# Dressing a Two-Helix Binder for a Strand Edge and a Greasy Groove

The target is a DUF4446 domain-containing protein from the Parcubacteria group. Its binding site poses two problems at once. An exposed strand, N91 to A95, offers backbone groups to any partner strand. Beside it lies a nonpolar surface built from strand residues such as F68, I70, F80 and L82 and helix residues such as L33 and L37, edged by charged groups including R22, R36, R55 and D89. A binder must satisfy both surfaces without burying unpaired charge.

Every structure and binding effect described here was computed, not measured; plausible as they are, they remain predictions.

Target sequence: MISFFNQNKKSPAAVSKESVKRIEQLEKKVLELSTRLEKLQLGMKKALVKVGVVRFNPFHETGGDQSFAIALLDEYNTGFVLMSHYMKDHNRVYAKPVVKGVSEYMLSEEEKEAMRKAMNPVRNSQE

The starting minibinder has one short strand, which pairs with the target's exposed strand, and two helices, which cover the nonpolar surface.

Starting binder sequence: EDKFEIKIYGGTKREQIVMILQALKVAKELLDSPKDPAAKESYREQIKQFTEALEELLREEEEDD

In silico complex, binder last:
Amino acid sequence: MISFFNQNKKSPAAVSKESVKRIEQLEKKVLELSTRLEKLQLGMKKALVKVGVVRFNPFHETGGDQSFAIALLDEYNTGFVLMSHYMKDHNRVYAKPVVKGVSEYMLSEEEKEAMRKAMNPVRNSQE
Amino acid sequence: EDKFEIKIYGGTKREQIVMILQALKVAKELLDSPKDPAAKESYREQIKQFTEALEELLREEEEDD
Repeated sequence: MISFFNQNKKSPAAVSKESVKRIEQLEKKVLELSTRLEKLQLGMKKALVKVGVVRFNPFHETGGDQSFAIALLDEYNTGFVLMSHYMKDHNRVYAKPVVKGVSEYMLSEEEKEAMRKAMNPVRNSQE
Repeated sequence: EDKFEIKIYGGTKREQIVMILQALKVAKELLDSPKDPAAKESYREQIKQFTEALEELLREEEEDD
């Protein structure tokens, strides 16, 4: 360790600039991982090609729409619904299986909307 | 510690990895969107959290080769 700042690794002002650099590094890592995982998905027999996304603000908290739901379905509407429920101090993520458009788990309104978007994606193509 | 919790009902390890990768891609797209600047910091934190979870899942998958 050359710099005494690196040994402390936590400074409010330096954390802001270090956080931006870490996000950039994470974005590069995400691209690399995404490429590797796309190759893994091609090796799988099922492709989860139908995607629906909904963002929302749970309990009308300040800070805008910080949460989202994603439906990831194959051509038979089988796959998963994922919810990232971000509140001021917590991020809770739930993923629930879906089989042929139906989940054995209760779905929130946002999860249901993500499902509808994934199953019916082309409605906005009207001109 | 209790800032990030993830619970996946079912699915293989590979399916779990795919789901988290997709969540990460969505968080990145939402961060880059000009639509809701008040939420940008939350998406940056979510990107970090999902990336760490993904790396852990990938580490486990490599072990089970």

## K3Y, E5W and A39E

This design changed the binder's edge strand and the start of helix 2. In the template, K3 and E5 paired through their backbones with target N91 (E5 also with V93), E5 formed a salt bridge with target R92, and A39 made a backbone hydrogen bond with G63. With the three substitutions, recognition of the target was predicted to equal that of the template, which was kept. Y3 packed on D89, W5 exchanged its salt bridge for packing on R92 and Y94, and E39 paired with R55 but sat near the like-charged D65. Gains and losses may have offset each other.

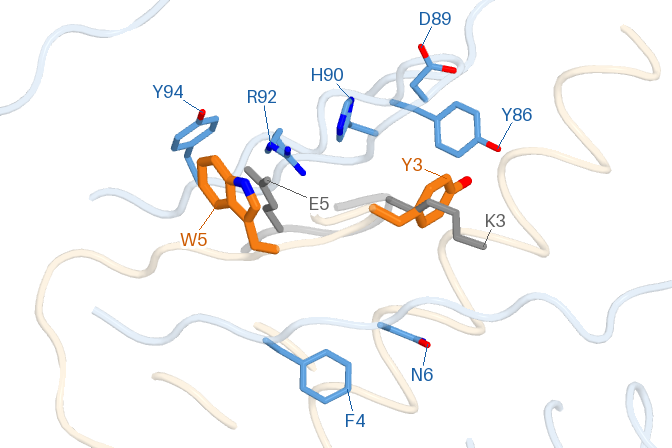
K3Y and E5W near target residues D89, R92 and Y94, with the old side chains in gray, the new ones in orange and the target in blue. Throughout, dashed lines are the polar contacts of just the one model drawn; a bond that most other predictions lack is treated as absent in the text.

## K3P, E5T and S42A

The same two strand positions changed again, with S42, a helix 2 residue resting on target Q66 and Y86. I'd call this combination a predicted winner for binding the target, and all three substitutions entered the template. P3 and T5 kept their backbone pairing, although the salt bridge to R92 was gone, and A42 still packed on Q66 and Y86. The E5 charge was evidently dispensable in this context, but the contacts do not show which substitution helped.

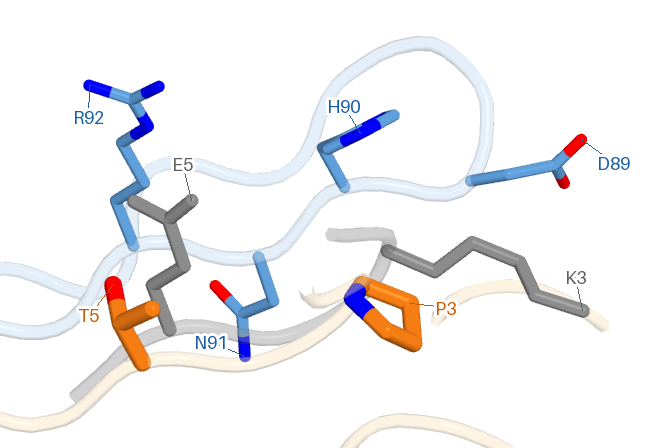
K3P and E5T beside target residues N91 and R92.

## K7E, V18I and L58I

K7, on the strand, paired through its backbone with target V93 and A95 and lay against Y94. V18, on helix 1, lightly touched Q41, M44 and L48; L58, late in helix 2, lightly touched L33 and L40. Carrying all three substitutions, the binder was predicted to match the template, which stayed unchanged. E7 preserved every contact of K7, and I58 packed more firmly on L33. The backbone pairing probably matters more at position 7 than the sign of the charge.

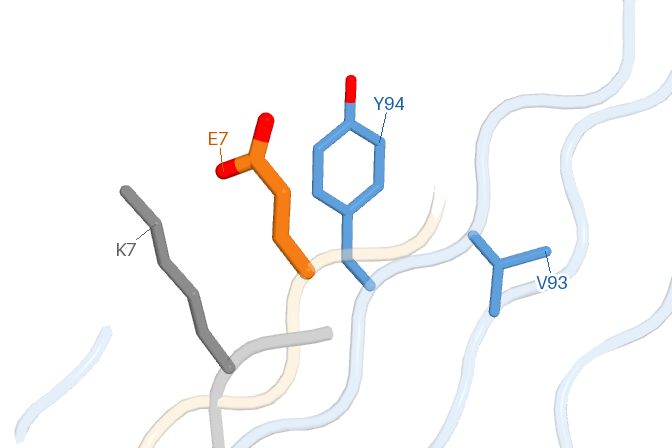
K7E beside target residues V93 and Y94.

## E1R, P3K and L30I

E1 grazed target H90, P3 held its backbone pairing with N91, and L30, on helix 1, packed on R55 and F68. After these substitutions, the binder was expected to show a loss in affinity relative to the template, which was retained. R1 touched nothing steadily, K3 kept the backbone pairing, and I30 lost F68. That lost nonpolar contact is a likely contributor, though not an isolated one.

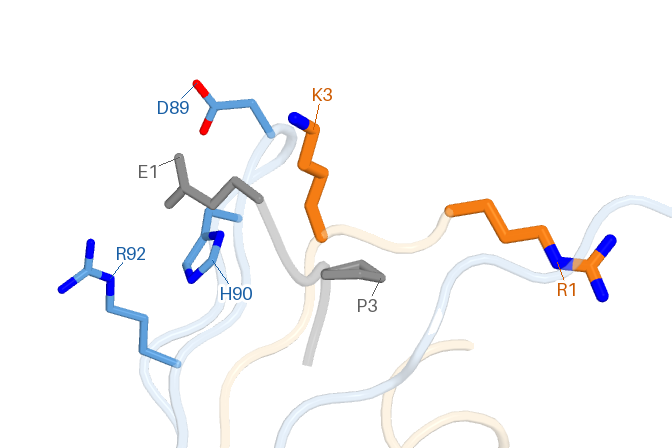
E1R and P3K near target residues D89, H90 and R92.

## P3N, K35V and Q49S

P3 paired with target N91; K35, in the loop between the helices, sat near the like-charged R55; Q49, on helix 2, hydrogen-bonded to N91. The modelled interface of this design was likely equal to the template's, and the template stood. N3 added packing on H90 and V35 removed the charge clash, but S49 lost its hydrogen bond. These changes may have cancelled out.

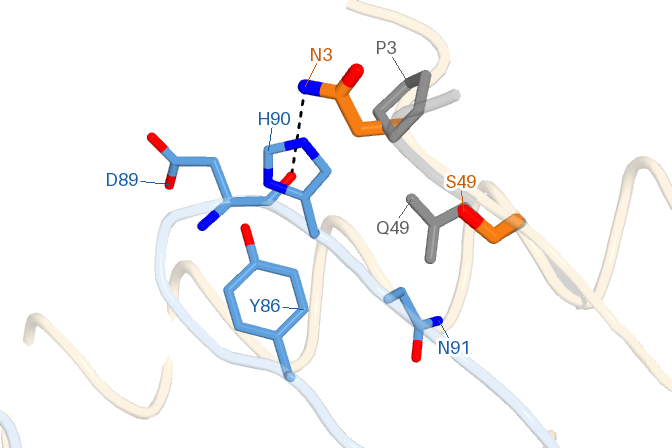
P3N and Q49S around target residues H90 and N91.

## I8A, L21K, L30I and E62L

Here I8 had packed on target A95, L21 on L37, and L30 on R55 and F68, while E62, near the end of helix 2, formed a salt bridge with R36. With all four changed, recognition of the target was predicted to be far poorer than in the template, which was kept. The model could not place this binder reliably, so no new contacts can be read. Putting a lysine against L37 probably hurt, but four changes came together.

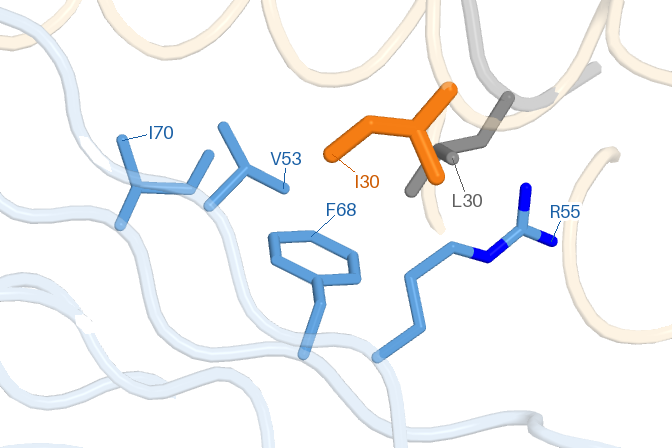
L30I near target residues R55 and F68.

## G11L, Y43F, R44A and E45D

G11, in the loop before helix 1, only brushed target F80. On helix 2, Y43 packed on Q66 and hydrogen-bonded to the backbone of D65, R44 skimmed I23, and E45 lay on Y86. I'd call this set a predicted winner for binding the target; all four substitutions were carried forward. L11 packed on F80 and P97. F43 gave up its hydrogen bond but reached R55 and F68 as well as Q66. D45 gained a salt bridge with R22 and a hydrogen bond to Y86. The added nonpolar contact likely helped.

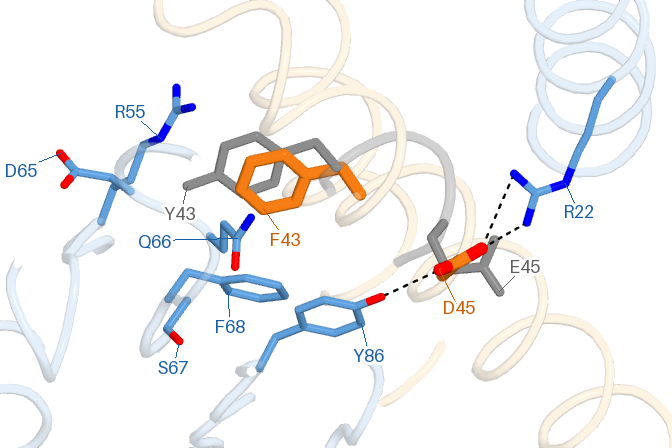
Y43F and E45D among target residues R22, R55, F68 and Y86.

## I8M, A38K and F50V

I8 packed on target A95, A38 on G63, and F50, midway along helix 2, on F68, S84 and V93. This binder was predicted to underperform the template by a large margin, and the template remained. M8 still met A95, but K38 lost its contact and V50 only grazed V93. The loss of the large aromatic ring is a reasonable suspect.

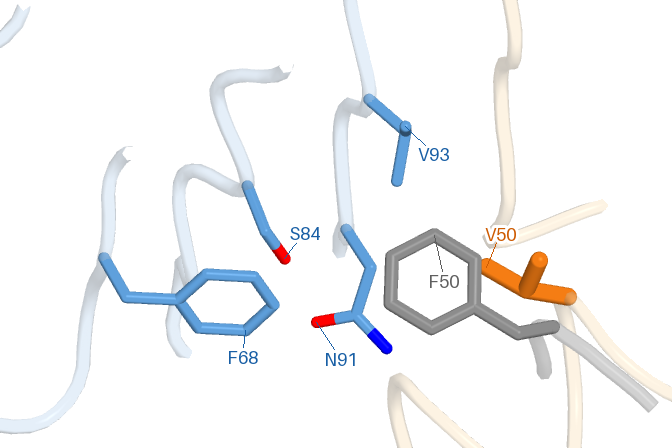
F50V near target residues F68, S84 and V93.

## K7E, L30F and E41K

K7E returned, now with L30, which packed on target R55 and F68, and E41, a helix 2 residue in a salt bridge with R22. After these substitutions, the binder was expected to show parity in affinity with the template, which was left as it was. E7 again kept its contacts, F30 added V53, and K41 switched its salt bridge to D89. The nonpolar surface apparently tolerated the larger ring.

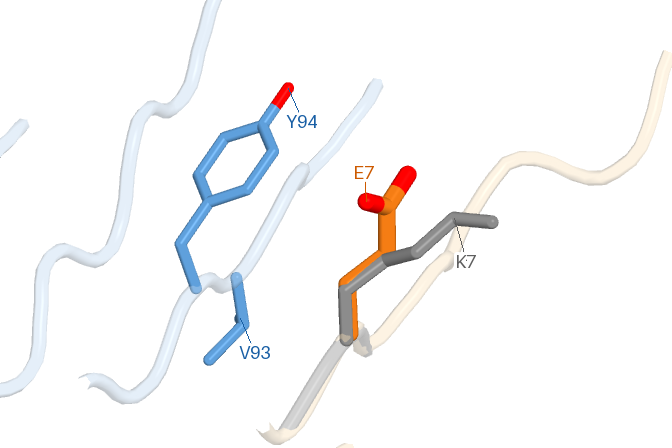
K7E beside target residues V93 and Y94 in a later template.

## R14K, I17Y, K48M and L54Q

On helix 1, R14 brushed target L40 and M44, and I17 packed on L40. On helix 2, K48 packed on L26 and L54 on L33. The computed interface of this design was likely much worse than the template's, so the template stayed. Y17 and M48 kept their contacts, but K14 and Q54 lost theirs. A polar amide is a poor replacement for leucine against L33, which may explain part of the loss.

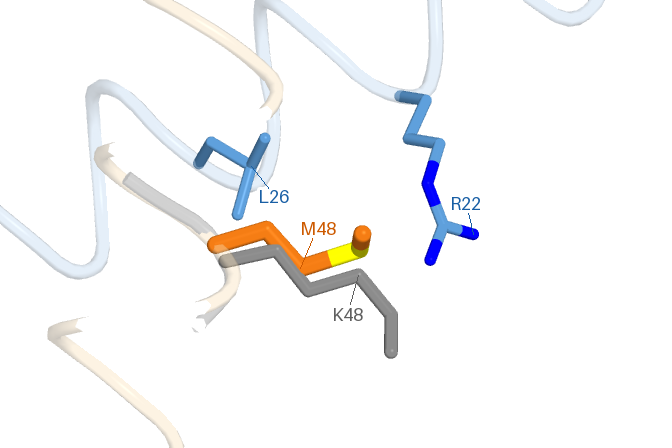
K48M near target residues R22 and L26.

## I8V, E15R and L54A

I8 packed on target A95, E15, on helix 1, formed a salt bridge with K46, and L54 packed on L33. With these changes, recognition was predicted to be far poorer than in the template, which was retained. No dependable placement emerged, so the new contacts are unknown. Arginine facing K46 would set like charges together, one plausible cause among three changes.

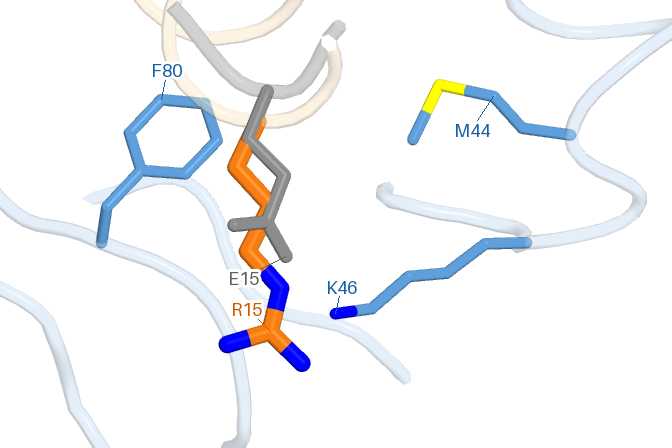
E15R near target residues K46 and F80, with the variant laid onto the earlier design's pose.

## I6V, K25Q, Q46L and F50D

I6 packed on target V93, and K25 skimmed S34. Q46 hydrogen-bonded to S84 and to the backbone of Q66, while F50 packed on F68, S84 and V93. I'd call this combination a clear predicted loser for binding the target; the template was kept. Again the model gave no trustworthy pose. An acid in place of F50, facing F68 and V93, was probably unfavorable.

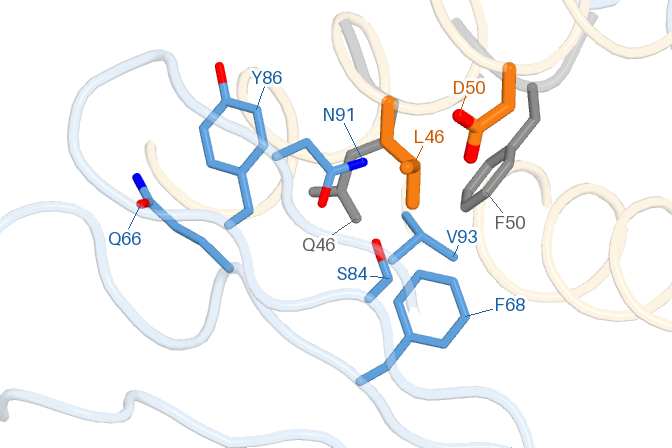
Q46L and F50D near target residues Q66, F68, S84 and V93, with the variant laid onto the earlier design's pose.

## F4L, I8R and L30K

F4, on the strand, packed on target N91 and V93, I8 on A95, and L30 on R55 and F68. This binder was predicted to fall far short of the template, which did not change. L4 lost V93, R8 merely grazed A95, and K30 lost F68 while sitting near R55. Repulsion between K30 and R55 likely contributed.

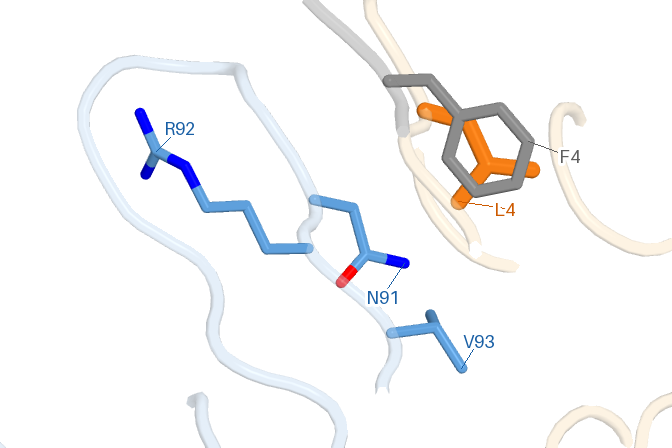
F4L near target residues N91 and V93.

## M19V, E41K and I47V

M19, on helix 1, packed on target F80, L82 and A95; E41 paired with R22; I47, on helix 2, packed on L26. After these substitutions, the binder was expected to show a gain in affinity over the template, and all three were adopted. V19 kept F80 and L82, K41 lightly touched Y86, and V47 touched nothing steadily. Elsewhere, binder Y9 gained Y94 and K96. With contacts both won and lost, the cause remains unclear.

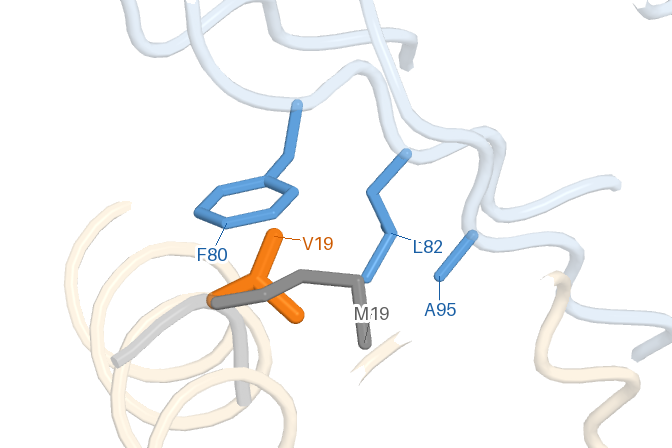
M19V near target residues F80, L82 and A95.

## D2W, K25H and A42N

D2 made a backbone hydrogen bond to target R92, K25 a salt bridge with E38, and A42 packed on Q66 and Y86. The predicted interface was likely much worse than the template's, and the template was kept. W2 only skimmed N91, H25 lost its partner, and N42 kept Y86 but not Q66. The missing salt bridge may be part of the cost.

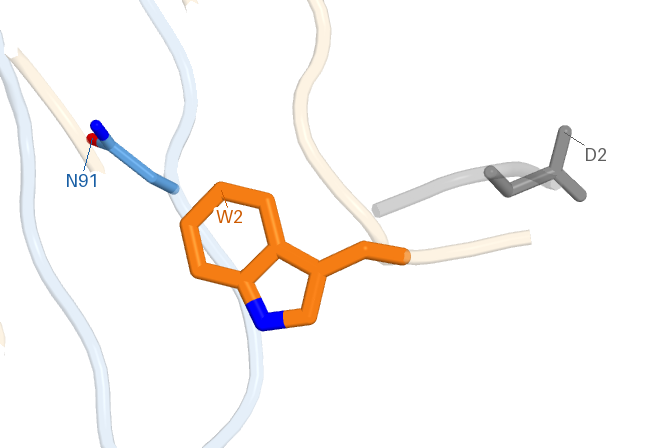
D2W near target residue N91, with the old binder laid onto the new pose.

## Y9K, Q49L and L58R

Y9, just after the strand, packed on target Y94, K96 and Y105 and paired through its backbone with A95. Q49 hydrogen-bonded to N91, and L58 packed on L33. With these substitutions, recognition was predicted to be far poorer than in the template, which stayed. The modelled placement was too uncertain to interpret. Lysine replaces an aromatic ring beside K96, so charge repulsion is one likely problem.

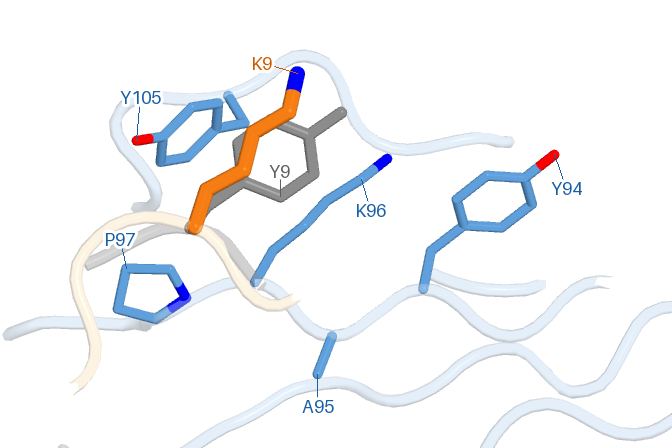
Y9K near target residues Y94, K96 and Y105.

## I8Y, L58I and D65Q

I8 now only grazed target A95, L58 packed on L33, and D65, the binder's last residue, touched nothing steadily. I'd call this set a predicted winner for binding the target, and it became the new template. Y8 still just grazed A95, but I58 packed on L33, R36, L37 and L40, and Q65 reached L40. This wider nonpolar contact probably helped, though the three changes were not separated.

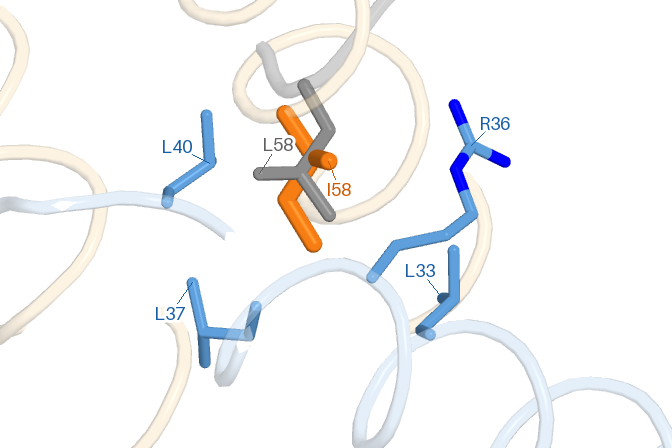
L58I among target residues L33, R36, L37 and L40, with the old binder laid onto the new pose.

## D2V, V26A and A38E

D2 held its backbone hydrogen bond to target R92, V26, on helix 1, packed on V53, F68 and I70, and A38 on G63. This binder was predicted to match the template, which was not replaced. V2 packed on Y86, H90 and N91, A26 kept only F68, and E38 stayed against G63. New contact at one end may have balanced the smaller side chain on helix 1.

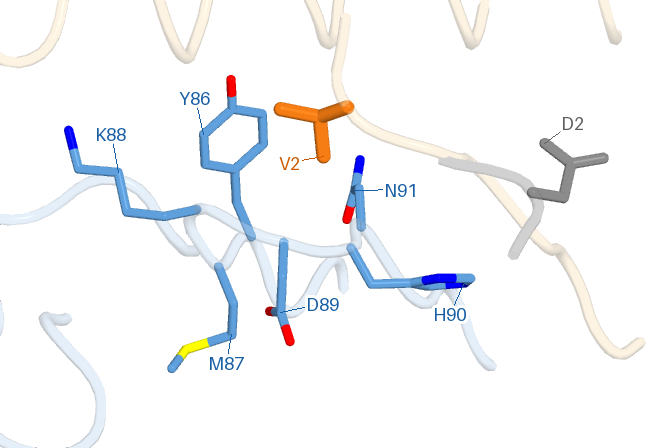
D2V near target residues Y86, H90 and N91, with the old binder laid onto the new pose.

## The strongest design and what this target wants

The best predicted binder was the one that gained I8Y, L58I and D65Q on top of the earlier adopted substitutions. It was predicted to bind far better than the starting design.

Final binder sequence: EDPFTIKYYGLTKREQIVVILQALKVAKELLDSPKDPAAKKAFADQVKQFTEALEELIREEEEDQ

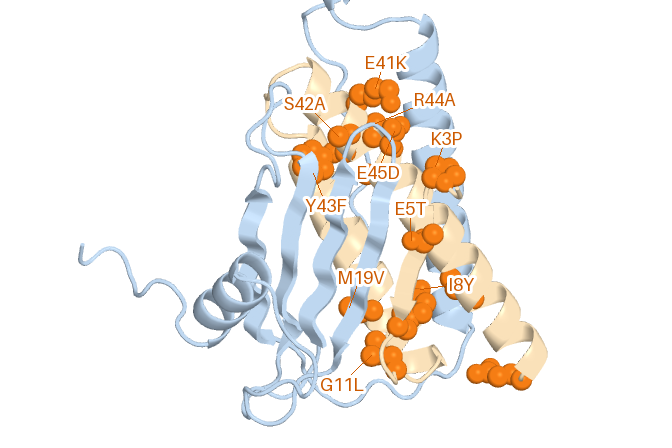
The whole final complex, with the target in pale blue, the binder in pale orange and the side chains that differ from the start as orange spheres.

The predictions favor a binder strand that keeps its backbone pairing with target N91, V93 and A95. Side chains there had some freedom: proline at 3 and threonine at 5 belonged to a winning set, and position 7 accepted lysine or glutamate. Y9 is best left aromatic beside Y94, K96 and Y105.

On the helices, the predictions favor nonpolar side chains: leucine or phenylalanine at 30 and phenylalanine at 43 and 50 around F68, and leucine at 54 with isoleucine at 58 against L33. Every design that altered F50 or L54 fared far worse, though always with other changes. Position 8 is less clear: alanine, methionine, valine and arginine all appeared in losing sets, tyrosine in a winning one.

Polar and charged groups belong at the rim, where Q46 can reach S84 and Q66, D45 can reach Y86, and E62 can pair with R36. What to avoid, on this evidence, is charge or a polar amide against the leucines and F68, and positive charge added beside R55, K46 or K96.